Engineer: The target is Zeta toxin from Actinomycetes: MTAVLNTQTTAVRVKPRSLVVLAGIPGAGKTTLLTRLDADEPVTVLDSDQVRMWLEPRVRLPYKYWRVLVHLTHRLRVFWSALFCAGLLVVHEPSTRPGTRFMLVLAGLLSGRSRHFLWLDASAAQALDGQIARRRVVRTHAFERHVRRGTSMRAQFESGWVPFGFSGVTLLTRAGTSGGLRIMVS

The starting nanobody is: QVQLVESGGALVQPGGSLRLSCAASGFTFGIPRRRWYRQAPGKEREWVAGIRLPEITISYEDSVKGRFTISRDDARNTVYLQMNSLKPEDTAVYYCAASAPIRGFGMKIILYWGQGTQVTVSS

In silico complex, binder last:
Amino acid sequence: MTAVLNTQTTAVRVKPRSLVVLAGIPGAGKTTLLTRLDADEPVTVLDSDQVRMWLEPRVRLPYKYWRVLVHLTHRLRVFWSALFCAGLLVVHEPSTRPGTRFMLVLAGLLSGRSRHFLWLDASAAQALDGQIARRRVVRTHAFERHVRRGTSMRAQFESGWVPFGFSGVTLLTRAGTSGGLRIMVS
Amino acid sequence: QVQLVESGGALVQPGGSLRLSCAASGFTFGIPRRRWYRQAPGKEREWVAGIRLPEITISYEDSVKGRFTISRDDARNTVYLQMNSLKPEDTAVYYCAASAPIRGFGMKIILYWGQGTQVTVSS
């Protein structure tokens, strides 16, 4: 194995203390990218899976019966962290729903944080491979819905659209972030 | 107490070479991410190079690719920056940084900084 890796790192510039949303369809590689995240400030990363993992050994029911509790807890953690955590707040959101975006905008407004939106683009095939590799494959109908929304989101971003309440959007690719993501603060 | 200590900064002529070292101490865990930054007078601090484990991912800022080489010696808990073909625009205070994710009910990334070492490239 050579010491020279054929990898790329994408840099994104945000204001101090920004709330950064990382979005993309399930399996796009968001979780892996977050393990390779570097920044010029301390970072707090929030993901609903953190709540799920904490509750799973404590709840002996199938996930579908406590899924709502996980998502409600996650949203409360986002608001709390937006108000009180130092440095950057990175929120991992697989959903592209407008209601979720509104909640994030509100959290940012109430805490005085600029909001920056990152979309990790992936083909349906790439996303499916990522789900299989992590052994967390969503149901086919739900996945198709995510792919359709993802295709729509990509087209809007390419046309210059910025989600309401966000100061900017960065389109990320699997290839361009194979070496990781750097968030520069200025 | 966690400490990063840079050394090796000096005055060199254009085209010269210099090797910076960053020794880490006080860490009770592995430090998967080690990086070099630099800050020229009157400018913002900029990222220069980074090395990440376990996959051993090395990356460089475009302006230093092919001239600078980052490496690490895990036995000595030290990271090096070999700087070749130095230019006057490389003049800056060079900082070593380290980061690691920290567990809990959420993931946090904590940054540790050294105090910096001055590199000056002038004739």

Analyst: All structures and effects on binding here are computed, not measured, and reflect how a structure prediction model judges the interface.

Engineer: Numbering each chain sequentially, what does F105L do in the binder's CDR3?

Analyst: Phe105 rests against the target's helical Trp54 and Arg77, and its backbone hydrogen-bonds to Arg77. The mutation is predicted to be neutral, so the starting design remains the template. Leucine keeps the hydrogen bond and the Trp54 contact, which may be enough to make up for no longer packing against Arg77.

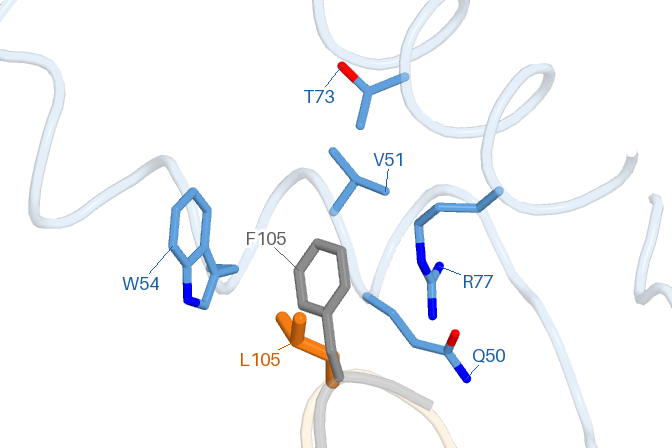
F105L near target Trp54 and Arg77, with the old side chain gray, the new one orange and target residues blue. Each close-up shows one of several predicted models, with close polar atoms joined by dashes; the text goes by what most predictions agree on, which may be fewer bonds.

Engineer: What about I109L, in the same loop?

Analyst: Ile109 lies against the target's strand residues Leu37 and Val43, with a backbone-to-backbone hydrogen bond to Val43. Leucine is predicted to be tolerated, but is not adopted. It loses Leu37 while retaining both interactions with Val43, which probably keeps the loop anchored.

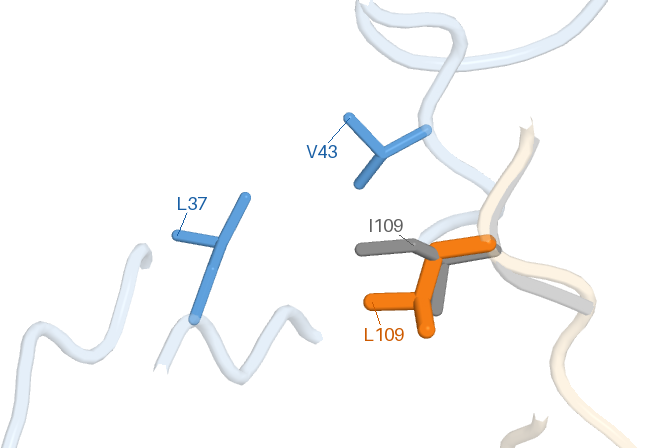
I109L beside target Leu37 and Val43.

Engineer: And I58N in CDR2?

Analyst: Ile58 only grazes target Leu5 and Thr7. Predicted binding is weaker with asparagine, so isoleucine stays. The variant cannot be placed reliably on the target, and such faint original contacts do not explain the loss.

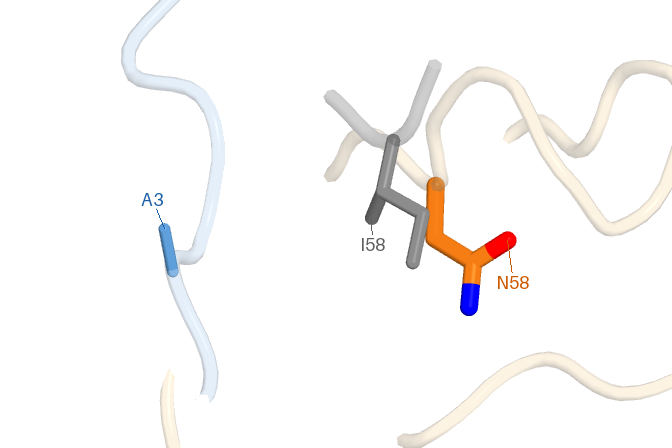
I58N with target Ala3.

Engineer: How does G106P fare in CDR3?

Analyst: Gly106 makes only glancing contact with target Val45, Gln50 and Arg77. Proline is predicted to be highly advantageous, and this variant becomes the template. Its ring settles against Thr44 and Leu46 on the target strand, while binder Phe105 gains contact with target Gln50. Proline likely fills space that glycine leaves empty, and may also stiffen the loop in a suitable shape.

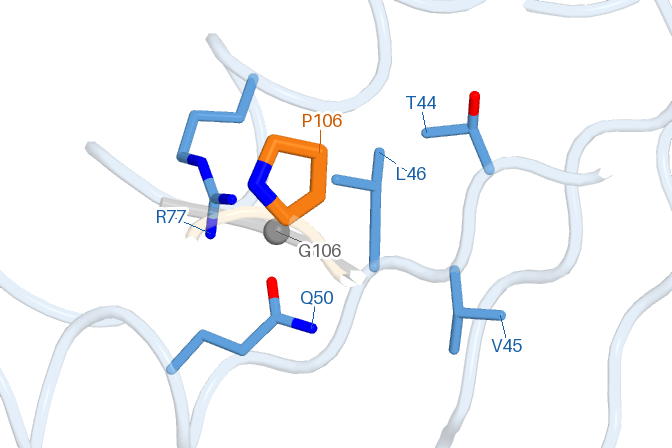
G106P among target Thr44, Val45, Leu46, Gln50 and Arg77.

Engineer: What happens with R33T in CDR1?

Analyst: In this template, Arg33 hydrogen-bonds to the backbone of target Thr35 and Leu37 and forms a salt bridge with Asp38. The mutation is computed to be unfavorable and is dropped. Threonine merely leans against Asp38, so the missing polar interactions are the likely cost.

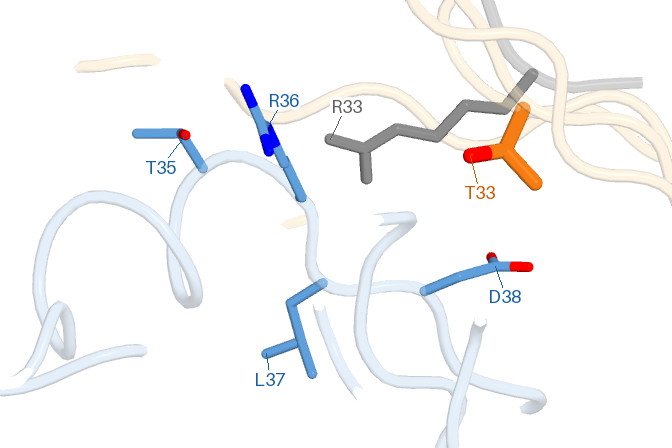
R33T near target Thr35, Leu37 and Asp38.

Engineer: What does I109L do with Pro106 present?

Analyst: Ile109 still touches target Leu37 and Val43 and bonds to the Val43 backbone. Here leucine is predicted to be deleterious, and the template stands. It holds on to Val43 but trades Leu37 for Asp38, and binder Arg33 loses its salt bridge to that aspartate. Moving the side chain's branch point seems to disturb the neighboring polar contacts.

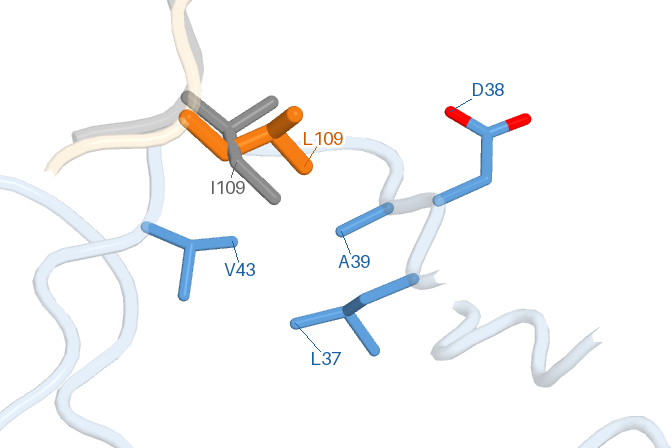
I109L with target Leu37, Asp38, Ala39 and Val43.

Engineer: And L111V, further along CDR3?

Analyst: Leu111 sits against the target's loop residues Asp40 and Glu41. The variant is expected to be a stronger binder and takes over as the template. Valine touches just Glu41, while binder framework residue Trp113 now meets Asp40 and hydrogen-bonds to its backbone. The shorter side chain plausibly makes room for the tryptophan.

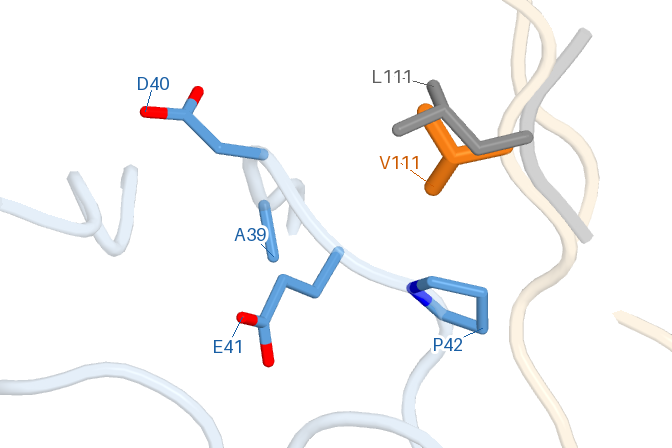
L111V beside target Asp40 and Glu41.

Engineer: What about P32N in CDR1?

Analyst: Pro32 has no consistent contact with the target. Replacing it is predicted to be damaging, so it is retained. Asparagine finds no lasting partner on the target either, and the hydrogen bond from binder Ser99 to target Asp38 disappears. Proline may help indirectly by shaping the binding loops.

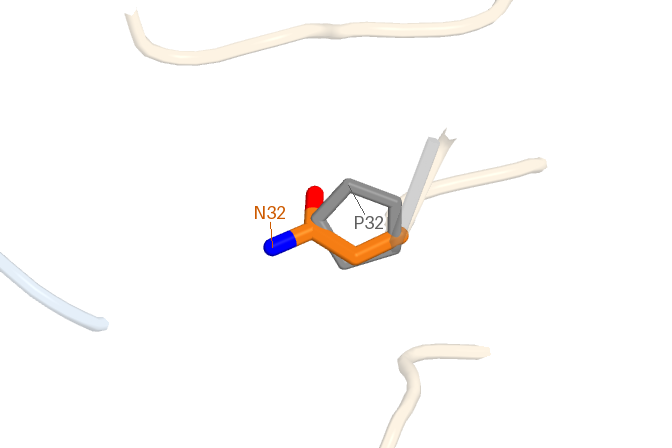
P32N, with no target residue close enough to be drawn.

Engineer: And R34M nearby?

Analyst: Arg34 likewise makes no persistent target contact. Predicted binding is weaker, and arginine stays. Methionine does not engage the target either, so the contacts leave this result unexplained.

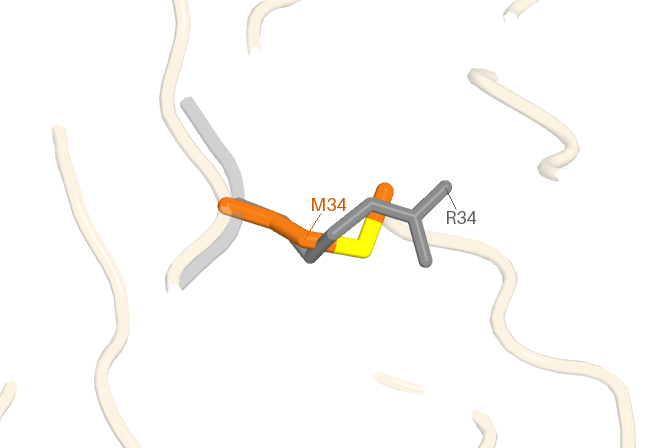
R34M, with no target residue within drawing range.

Engineer: How does I109L behave alongside both Pro106 and Val111?

Analyst: Ile109 again lies against target Leu37 and Val43, with its backbone bond to Val43. The mutation is computed to be unfavorable and is set aside. Leucine preserves those interactions and adds Asp38, but binder Tyr37 and Trp113 lose their hydrogen bonds to target Asp40, and binder Val111 parts from target Glu41. Its shape apparently unsettles the fit around that acidic loop.

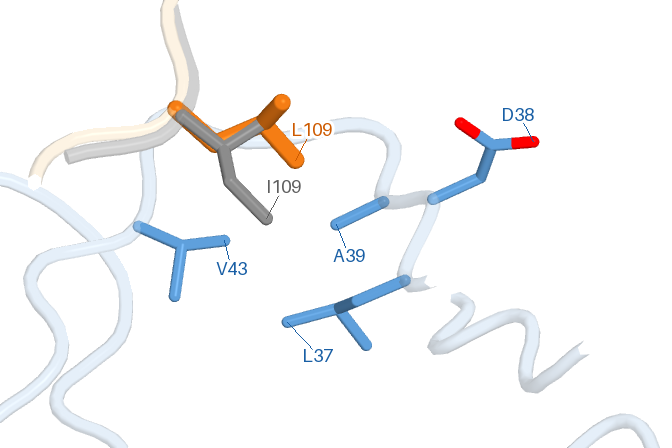
I109L among target Leu37, Asp38, Ala39 and Val43.

Engineer: What does R33S do?

Analyst: Binder Arg33 bonds to the backbone of target Thr35 and Leu37 and pairs with Asp38. Serine is predicted to be neutral, leaving the template unchanged. It hydrogen-bonds to Asp38, and binder Thr57 picks up target Thr7. Binder Arg52 gains a salt bridge to Asp38 and a bond to the target's Arg36 backbone, giving up its bond to target Gly179 and its closeness to Arg36's positive charge. This rearrangement may supply compensation that threonine lacks in the earlier template.

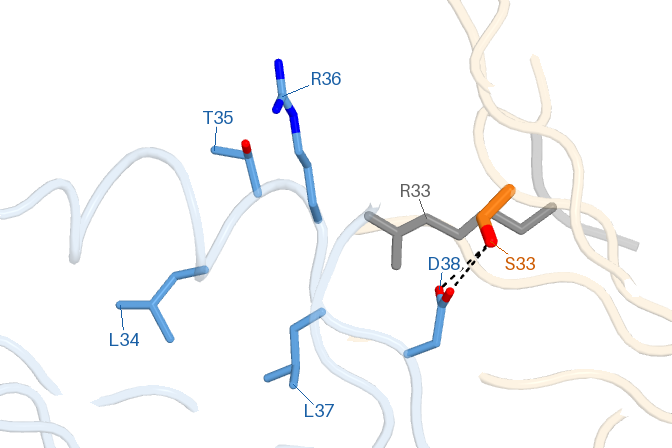
R33S near target Thr35, Arg36, Leu37 and Asp38.

Engineer: What about K108L in CDR3?

Analyst: Lys108 hydrogen-bonds to Thr44 on the target strand. This variant is expected to be a weaker binder and is not carried forward. Leucine still touches Thr44, but its side chain cannot hydrogen-bond, which suggests that nonpolar contact alone is a poor substitute here.

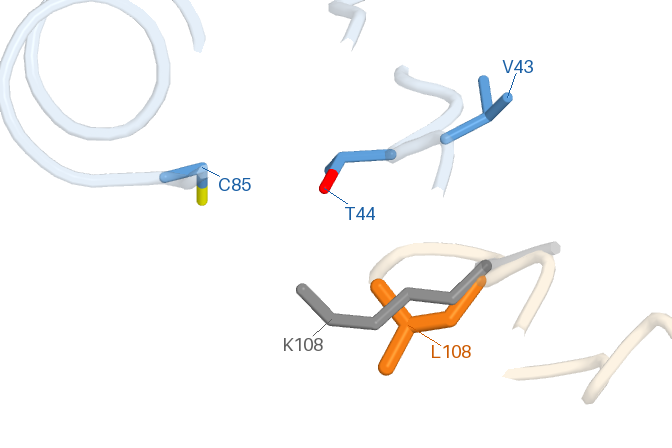
K108L with target Val43, Thr44 and Cys85.

Engineer: And F105H?

Analyst: Binder Phe105 now nestles among target Gln50, Val51, Trp54 and Arg77. Histidine is predicted to be deleterious, so phenylalanine remains. Only the Gln50 contact survives, although binder Glu44 and Trp47 gain contacts with target Ser186 and Met184, respectively. Since leucine is tolerated in the starting design, this patch probably needs hydrophobicity more than a ring.

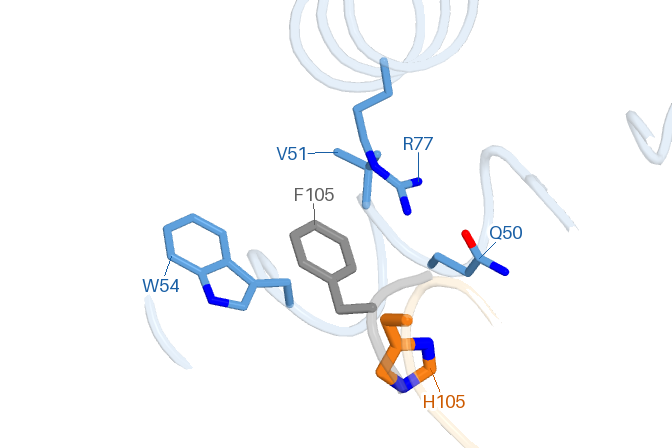
F105H among target Gln50, Val51, Trp54 and Arg77.

Engineer: How does I109Y fare?

Analyst: Binder Ile109 fits against target Leu37 and Val43 while pairing with the Val43 backbone. Tyrosine is predicted to be severely damaging and is rejected. No dependable bound arrangement emerges, so its contacts are unknown. A bulky ring with a polar tip may simply not fit this site.

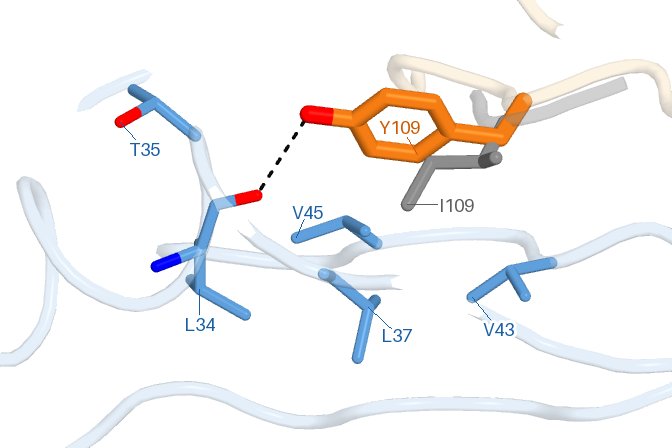
I109Y near target Leu34, Leu37, Val43 and Val45.

Engineer: And I109M?

Analyst: This replaces the same isoleucine, with its hold on target Leu37 and Val43. Predicted binding is weaker, so the template is kept. Methionine maintains both Val43 interactions but leaves Leu37 for Asp38 and Ala39. Binder Arg33 loses its salt bridge, and binder Tyr37 and Trp113 lose their bonds to target Asp40. The longer chain likely intrudes on that polar network.

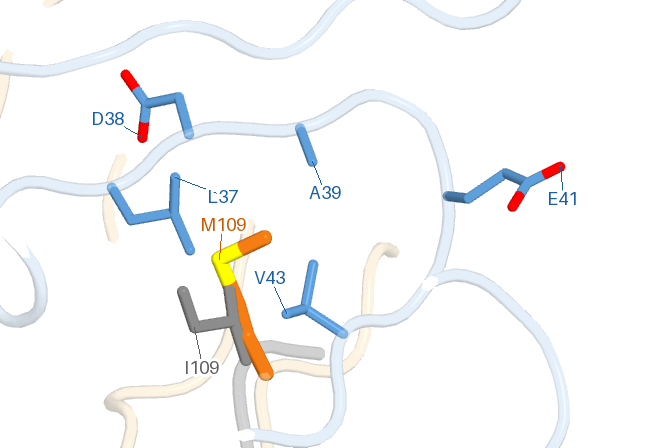
I109M beside target Leu37, Asp38, Ala39 and Val43.

Engineer: Which design is best overall?

Analyst: The one carrying G106P and L111V. Its predicted binding is far stronger than the starting design's, with moderate confidence in the modelled interface. Its sequence is: QVQLVESGGALVQPGGSLRLSCAASGFTFGIPRRRWYRQAPGKEREWVAGIRLPEITISYEDSVKGRFTISRDDARNTVYLQMNSLKPEDTAVYYCAASAPIRGFPMKIIVYWGQGTQVTVSS

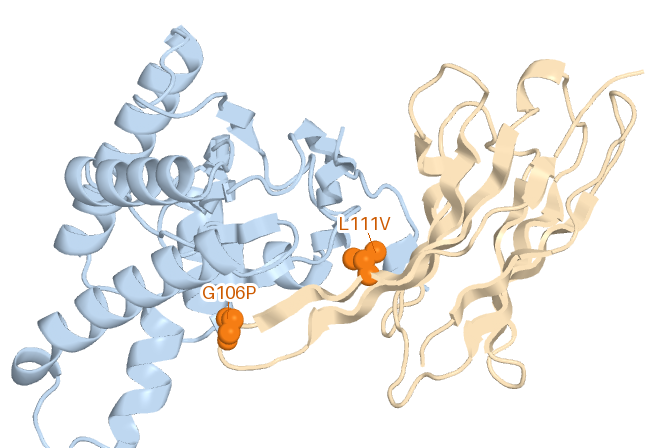
The whole final complex, with the target pale blue, the binder pale orange and the G106P and L111V side chains as orange spheres.

Engineer: So what does this target want from a binder?

Analyst: The predictions favor a CDR3 that runs along the target strand, with binder Met107 and Ile109 pairing backbones with target Val45 and Val43. On the binder, they favor a hydrophobic side chain at 105 for the helical patch, proline at 106, a hydrogen-bonding side chain such as lysine at 108, and isoleucine at 109. Compact valine at 111 appears to let Trp113 join the interface.

The target's acidic stretch calls for polar partners: binder Arg33, Arg35 and Ser99 for Asp38, and binder Tyr37 and Trp113 for Asp40. Serine is tolerated at 33, alongside a shift in neighboring contacts.

The predictions argue against threonine at 33, histidine at 105 and leucine at 108. At 109 they disfavor methionine, tyrosine above all, and even leucine once Pro106 is present. They also favor keeping binder Pro32, Arg34 and Ile58 over the replacements tried, although these residues have little or no contact with the target.